Nanobody design against an N-acetyltransferase domain-containing protein from Bacteroidota

Target sequence: MKEEFLTIPLVKNETDHQYEITIDGSKAFITYRENPAMITLLHTEVEPALQGNGASTAVIEKTLDAIEQSGKKLNPLCPLVVAYIKRHPEWKRIVTEQSKSLD

Starting nanobody, numbered sequentially along the chain: QVQLQESGGGLVQAGGSLRLSCAASGTPISYYNIGWYRQAPGKQREWVAGIVRDGGTAYADFVKGRFTISRDNAKNTVFLQMNSLKPEDTAVYYCNRLIWGGPVLEAPWGKGTQVTVSS

Computed backbone of the complex, before any changes:
Amino acid sequence: MKEEFLTIPLVKNETDHQYEITIDGSKAFITYRENPAMITLLHTEVEPALQGNGASTAVIEKTLDAIEQSGKKLNPLCPLVVAYIKRHPEWKRIVTEQSKSLD
Amino acid sequence: QVQLQESGGGLVQAGGSLRLSCAASGTPISYYNIGWYRQAPGKQREWVAGIVRDGGTAYADFVKGRFTISRDNAKNTVFLQMNSLKPEDTAVYYCNRLIWGGPVLEAPWGKGTQVTVSS
Repeated sequence: MKEEFLTIPLVKNETDHQYEITIDGSKAFITYRENPAMITLLHTEVEPALQGNGASTAVIEKTLDAIEQSGKKLNPLCPLVVAYIKRHPEWKRIVTEQSKSLD
Repeated sequence: QVQLQESGGGLVQAGGSLRLSCAASGTPISYYNIGWYRQAPGKQREWVAGIVRDGGTAYADFVKGRFTISRDNAKNTVFLQMNSLKPEDTAVYYCNRLIWGGPVLEAPWGKGTQVTVSS
């Protein structure tokens, strides 16, 4: 991620089931579903004010880092998350064995 | 979870320098975003500096221009170079994966390394 995002907090919004960052009132977020062993990332959105500045990359990487720290595995269904992992294949270390076979 | 070990603390006079080490075991340190945190007696633990996997760095305002975070992948270690040390820098220093906020991102903390800056 760009270093300007390094200090921006990641919030796990358990009410709306999304990981989000907020910058000047605008959000970038990733919706999820969760079970005890796994988090499935479903859809990524970046509000218009944040488009084109790297906010999607920032929220994706922060979310992957948070999932790994939780001890859970990742099921990456979101196309933007899949594309990110293809560019950064070291993140396959947290992907579920089922999802690894689909890559 | 990656295992991280802090070292390099000690007693130093004000104006002096120390280099702290954060050594990873069992996995490449380059896989992780790493931060340094510190905790002074009676205070909350606070973020000091961070380095992301692609090499970008950021610093807390209270250490700006005095501290430098770096990574040496061959040594599997992240360093914190602390220059122009002040008595208020006295704390236990911890390294950990960067914590982005919120209680759901809680991670285990190591023992840390004591830094004591005398006047």

All structures and effects on binding described here are computed estimates, and none has been tested by experiment.

1. The binder's Ala58, in CDR2, rests against Leu6 in a helix near the start of the target. Should proline in place of Ala58 be avoided? Yes, predicted binding drops sharply, and the variant has no reliable modeled position on the target. Proline restricts the backbone and cannot donate a backbone hydrogen bond, so it may distort the stretch that faces Leu6. The starting design remains the parent sequence, the best so far and the one on which the next change is made.

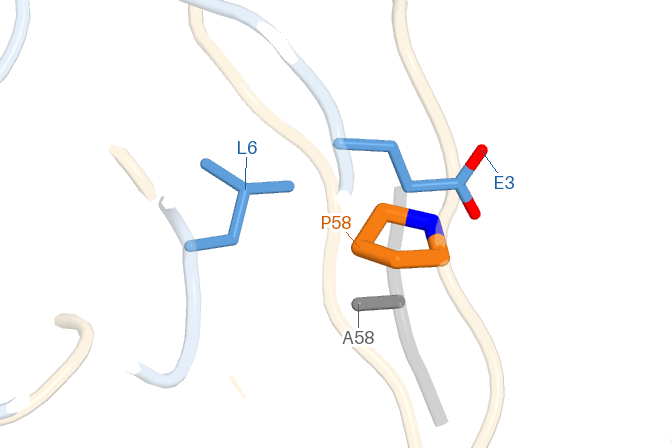
Proline in place of Ala58 near the target's Glu3 and Leu6, with the old side chain in gray, the new one in orange and target residues in blue. Each close-up shows one of several predicted models, with close polar atoms joined by dashes; the discussion ignores those that don't recur across predictions.

2. Arg53, in the binder's CDR2, forms salt bridges with the target's Glu61 and Glu90, hydrogen bonds to Tyr84 and lies against Trp91. Would lysine in place of Arg53 be a step backward? Yes, predicted binding worsens, and the complex no longer takes a dependable shape. Lysine keeps the positive charge, but its small amino tip probably cannot span the glutamates or cover a tryptophan as arginine's broad, flat guanidinium group does. The parent sequence is unchanged.

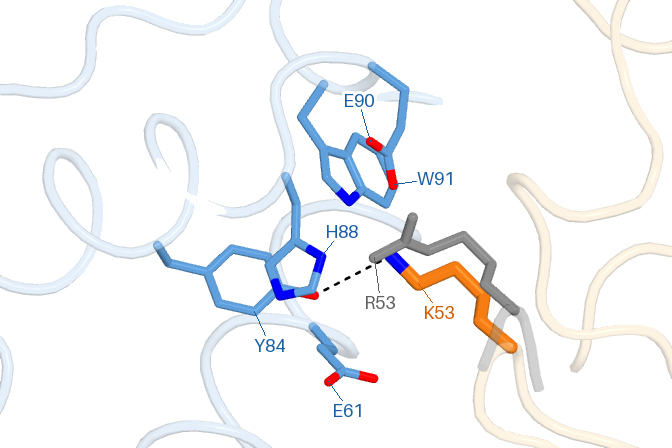
Lysine in place of Arg53, with the target's Glu61, Tyr84, Glu90 and Trp91.

3. The binder's Tyr31, in CDR1, leans on the target's Glu90 and Arg93 and makes a backbone hydrogen bond to the latter. Arg97, in CDR3, pairs with the target's Asp65 and Glu68 and touches Gln69, though it also lies near the like-charged Arg93. With arginine in place of Tyr31 and glutamine in place of Arg97, is binding stronger or weaker? Much weaker, by prediction, with no trustworthy placement of the binder. Glutamine cannot form salt bridges, and the new arginine might be repelled by the target's Arg93, but this step cannot separate those effects. Neither change is kept.

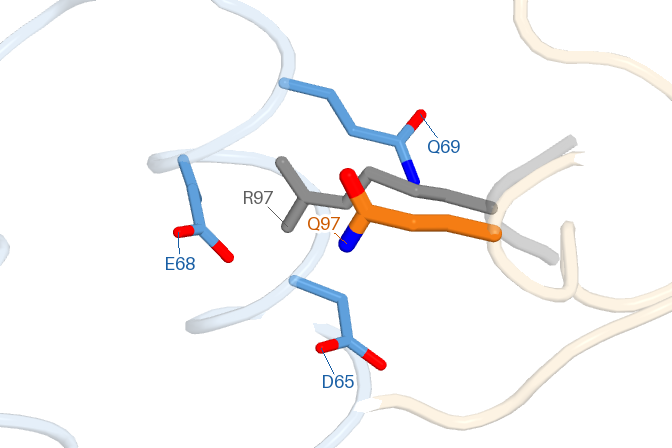
Glutamine in place of Arg97, with the target's Asp65, Glu68 and Gln69.

4. The binder's Tyr31 and Arg53 share a partner in the target's Glu90, with the tyrosine also reaching Arg93 and the arginine reaching Glu61, Tyr84 and Trp91. What is the verdict on histidine in place of Tyr31 together with phenylalanine in place of Arg53? Strongly detrimental, as modeled. The way the proteins meet becomes uncertain. Phenylalanine offers the glutamates neither charge nor hydrogen bonds, which could explain the result, although the smaller, more polar ring at position 31 may contribute. Both changes are dropped.

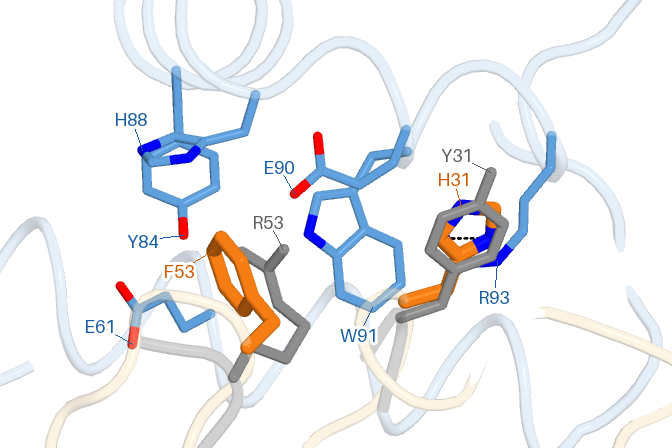
Histidine in place of Tyr31 and phenylalanine in place of Arg53, with the target's Glu61, Glu90, Trp91 and Arg93.

5. Besides pairing with glutamates, the binder's Arg53 has an aromatic neighbor in the target's Trp91. Does leucine in place of Arg53 count as a gain, a loss or neutral for binding? A large predicted loss, with no convincing bound arrangement. Leucine often sits well beside aromatic rings, but here it would probably fall short and leave the target's Glu61 and Glu90 without their positive partner. The parent sequence keeps its arginine.

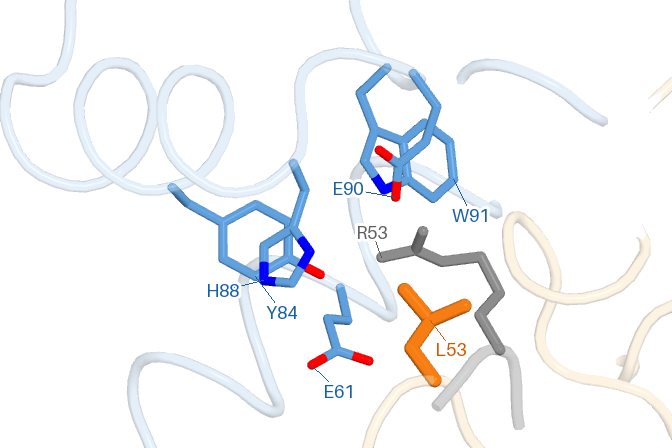
Leucine in place of Arg53, with the target's Glu61, Tyr84, Glu90 and Trp91.

6. In the binder's CDR2, Asp54 hydrogen bonds to the backbone of the target's Met1, while Ala58 touches Leu6. Does binding get worse or better with tryptophan in place of Asp54 and methionine in place of Ala58? Far worse, the prediction suggests, and the binder finds no clear seat. Both new side chains are larger and may crowd the beginning of the target chain, and tryptophan cannot accept a hydrogen bond as aspartate does. Either change could be responsible, and neither goes forward.

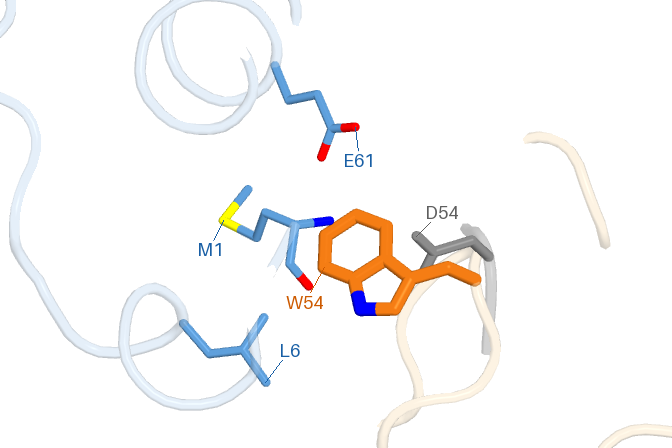
Tryptophan in place of Asp54, with the target's Met1, Leu6 and Glu61.

7. The binder's Arg97 forms salt bridges with Asp65 and Glu68, which lie on the same side of a target helix. Should lysine in place of Arg97 be avoided? Yes, computed binding falls steeply, and the modeled complex is unreliable. Since the charge is preserved, the likely need is for arginine's reach and its ability to hydrogen bond in several directions at once. The parent sequence stays as it is.

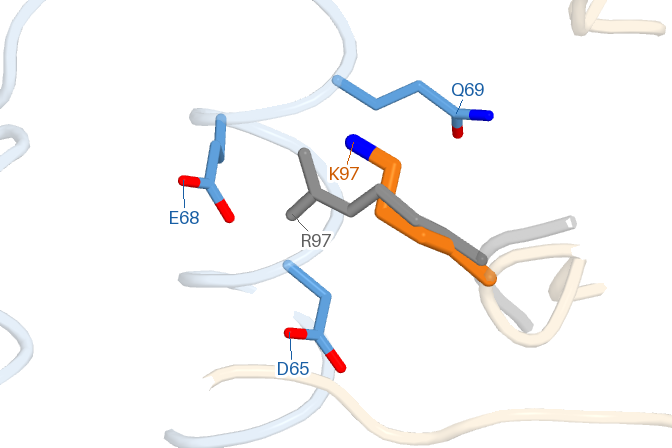
Lysine in place of Arg97, with the target's Asp65, Glu68 and Gln69.

8. Gly50, in the binder's CDR2, only grazes the target's Leu6, whereas Arg53 is held between Glu61 and Glu90. Would lysine in place of Gly50, along with proline in place of Arg53, set the binder back? Yes, predicted binding worsens greatly, and no well-defined complex emerges. Proline removes the salt bridges and may bend the loop, while lysine puts a long, charged chain where there may be little room. Their separate effects are unknown, and both are discarded.

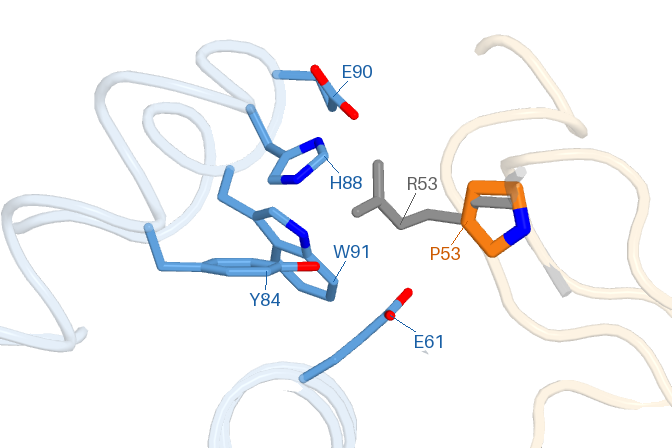
Proline in place of Arg53, laid onto the parent sequence's pose, with the target's Glu61, Tyr84, Glu90 and Trp91.

9. The flat end of the binder's Arg53 donates hydrogen bonds among the target's Glu61, Tyr84 and Glu90, next to Trp91. Which word fits binding with tryptophan in place of Arg53, stronger or weaker? Weaker, by a wide predicted margin, with the binder's position left in doubt. Tryptophan is also flat and can donate a hydrogen bond, but it is bulky and uncharged. Taken with the lysine result, this suggests that the site needs arginine's shape and charge together. The starting design is still the parent sequence.

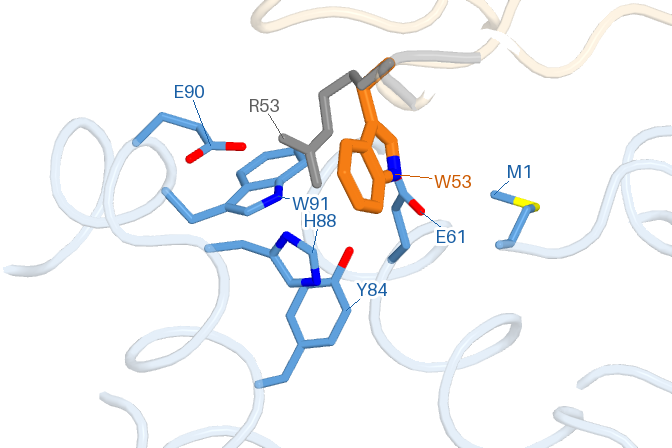
Tryptophan in place of Arg53, laid onto the parent sequence's pose, with the target's Glu61, Tyr84, Glu90 and Trp91.

10. In the binder's CDR3, Gly101 just brushes the target's Leu10, and Glu106 has no lasting contact with the target. What is the verdict on leucine in place of Gly101 together with aspartate in place of Glu106? Highly beneficial, as modeled. Leu101 nestles against the target's Leu10, Val11 and Ala66, and the binder's framework residue Trp47 gains contact with Leu6. Asp106 makes no steady contact. Covering a nonpolar patch that glycine left open is a plausible explanation, though the leucine is not tested alone. Both changes enter the parent sequence.

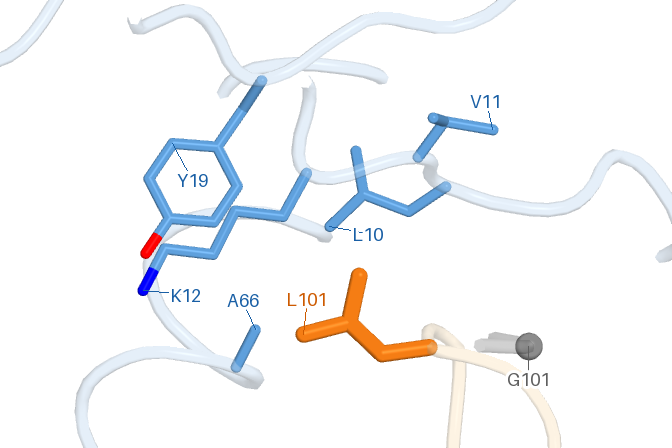
Leucine in place of Gly101, with the target's Leu10, Val11, Lys12 and Ala66.

11. In the new parent sequence, the binder's Tyr31 lies against the target's Glu90. Is lysine in place of Tyr31 a gain, a loss or neutral? A heavy predicted loss, leaving no credible bound structure. A positive charge might seem to suit the glutamate, but the target's Arg93 is close by, and a flexible chain lacks the broad surface of the ring. A need for that surface would also fit the earlier arginine and histidine variants, although each carried another change. Tyr31 stays.

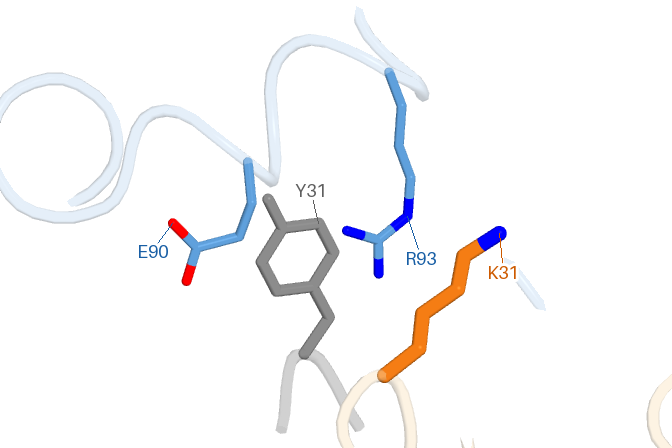
Lysine in place of Tyr31, with the target's Glu90 and Arg93.

12. Val104, in the binder's CDR3, makes no sustained contact with the target. Does binding get worse or better with isoleucine in place of Val104? Better, according to the prediction. Ile104 has no steady target partner either, so the contacts do not explain the gain. The slightly larger side chain might help support the loop, but that is conjecture. The isoleucine joins the parent sequence.

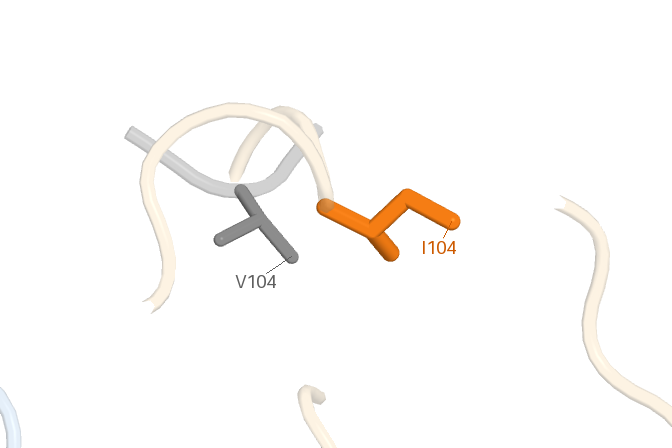
Isoleucine in place of Val104, with no target residue close enough to be drawn.

13. In the binder's CDR2, Val52 sits against the target's Met1 and Leu6, and the backbone of Thr57 hydrogen bonds to Glu3. Should threonine in place of Val52, combined with aspartate in place of Thr57, be avoided? Yes, predicted binding drops. Thr52 keeps the contact with Leu6 but loses Met1, while Asp57 lacks the backbone bond and brings a negative charge close to Glu3. The binder's Arg97 also slips away from the target's Gln69. Poorer nonpolar contact and charge repulsion could each play a part, and neither change is retained.

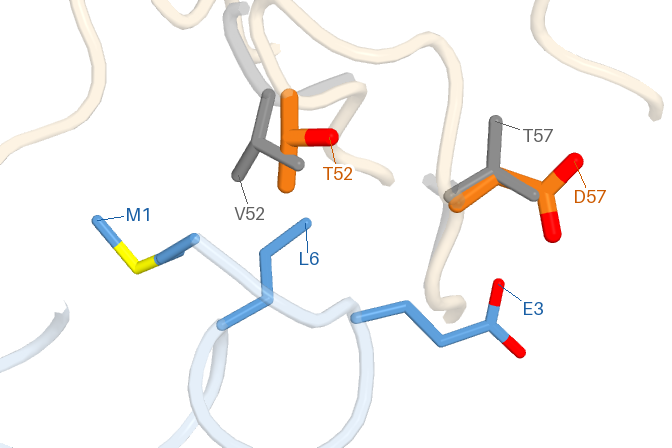
Threonine in place of Val52 and aspartate in place of Thr57, with the target's Met1, Glu3 and Leu6.

14. Trp100, in the binder's CDR3, presses against the target's Met1, Lys62 and Asp65, and its backbone hydrogen bonds to that of Leu10. Would proline in place of Trp100 be a step backward? Yes, a long one in predicted binding. Pro100 touches the target's Leu10 and Ala66 but makes none of the tryptophan's interactions. Elsewhere, the binder's Asn33 loses its hydrogen bond to Asp65, Trp47 leaves Leu6, and Val52 trades Met1 for Glu3. The large ring probably holds this part of the interface in place, and proline is too small to stand in. The parent sequence keeps Trp100.

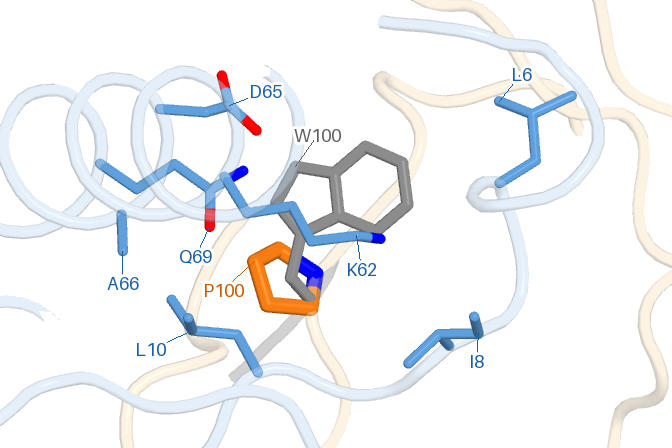
Proline in place of Trp100, with the target's Leu10, Lys62, Asp65 and Ala66.

15. The double ring of the binder's Trp100 extends between the target's Met1 and the helix bearing Lys62 and Asp65. With tyrosine in place of Trp100, is binding stronger or weaker? Considerably weaker, as computed. Tyr100 keeps the backbone bond to Leu10 and touches Met1, Leu10 and Lys62, but it no longer lies against Asp65. The binder also loses the links from Asn33 to Asp65, Val52 to Met1 and Thr57 to Glu3. An aromatic ring and the backbone bond appear insufficient without tryptophan's size and shape, and the change is set aside.

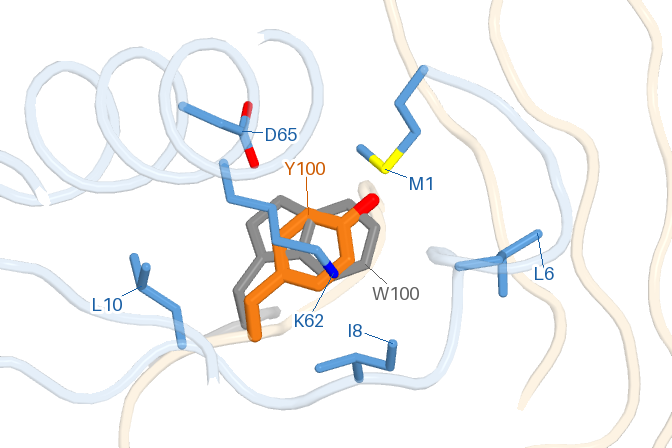
Tyrosine in place of Trp100, with the target's Met1, Leu10, Lys62 and Asp65.

16. The binder's Arg53 still bridges the target's Glu61 and Glu90, bonds to Tyr84 and rests on Trp91. What is the verdict on asparagine in place of Arg53? Severely detrimental, by prediction. Asn53 makes only glancing contact with the glutamates and loses Tyr84 and Trp91. It is polar but short and neutral, which supports the inference that this site needs a long side chain with a broad, charged tip. The parent sequence is unaltered.

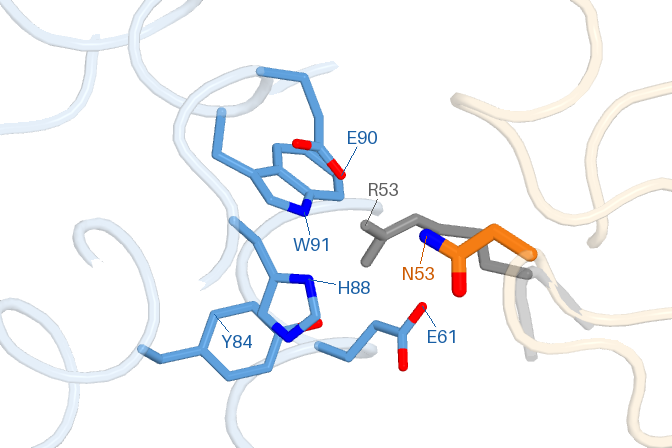
Asparagine in place of Arg53, with the target's Glu61, Tyr84, Glu90 and Trp91.

17. The binder's Trp100 meets the target's Met1, Lys62 and Asp65 with its side chain and Leu10 with its backbone. Is serine in place of Trp100 a gain, a loss or neutral? A major predicted loss. Ser100 merely skims the target's Leu6, Ile8 and Lys62, and the backbone bond disappears. The binder's Tyr32 gains a hydrogen bond to Glu68, but Asn33, Trp47 and Val52 lose their contacts with Asp65, Leu6 and Met1, respectively. As with proline and tyrosine, a smaller residue seems to unsettle its neighbors too. Trp100 remains.

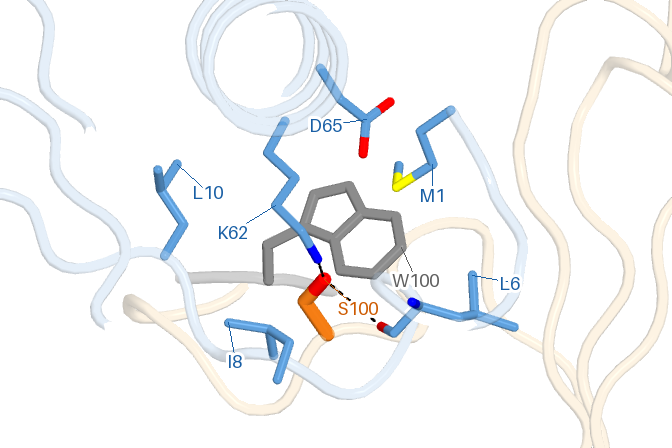
Serine in place of Trp100, with the target's Leu6, Ile8, Lys62 and Asp65.

18. Gly56, in the binder's CDR2, makes only faint contact with the target's Glu3 and Leu6. Does binding get worse or better with threonine in place of Gly56? Better, the prediction indicates. Thr56 hydrogen bonds to the backbone of the target's Met1 and settles against Glu3, and the binder's Tyr31 regains its backbone bond to Arg93. In exchange, the binder loses the links from Tyr32 to Arg93, Arg53 to Tyr84 and Thr57 to Glu3. A small side chain offering both a hydroxyl and some surface probably grips the start of the target chain well enough to outweigh those losses. The change is kept.

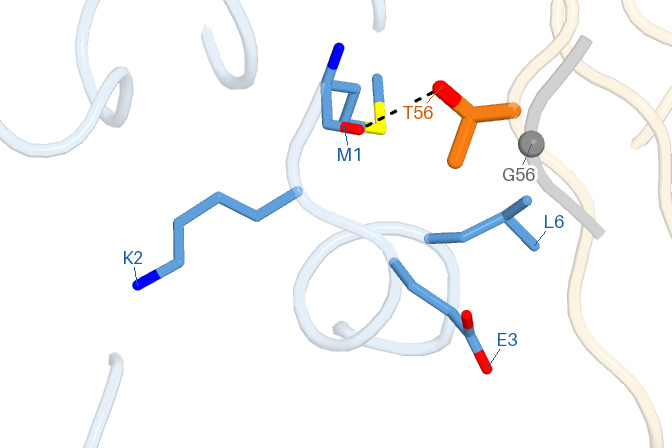
Threonine in place of Gly56, with the target's Met1, Lys2, Glu3 and Leu6.

The best design overall carries Thr56, Leu101, Ile104 and Asp106. Its interface is modeled with confidence, and it is predicted to bind far better than the starting nanobody.

Final sequence: QVQLQESGGGLVQAGGSLRLSCAASGTPISYYNIGWYRQAPGKQREWVAGIVRDGTTAYADFVKGRFTISRDNAKNTVFLQMNSLKPEDTAVYYCNRLIWLGPILDAPWGKGTQVTVSS

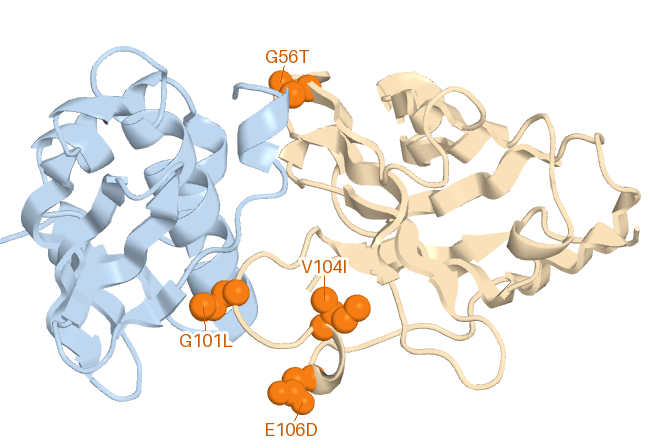
The whole final complex, with the target in pale blue, the binder in pale orange and the side chains that differ from the start as orange spheres.

Against this target, the predictions favor arginine at binder position 53, between the target's Glu61 and Glu90, and at position 97, facing Asp65 and Glu68. They favor tryptophan at 100, against Met1, Lys62 and Asp65, and tyrosine at 31, beside Glu90 and Arg93. The favored additions occupy former glycine positions: a small hydrogen-bonding threonine at 56, and a nonpolar leucine at 101 that covers Leu10, Val11 and Ala66. The leucine's support comes only in combination with Asp106, and Ile104 is favored for reasons the contacts do not reveal.

The same predictions argue against replacing either arginine, even with lysine, against shrinking Trp100, and against lysine at 31 or proline at 58. Evidence from paired changes also cautions, less firmly, against bulky residues at 50, 54 and 58, a polar residue at 52, and a negative charge at 57 beside the target's Glu3.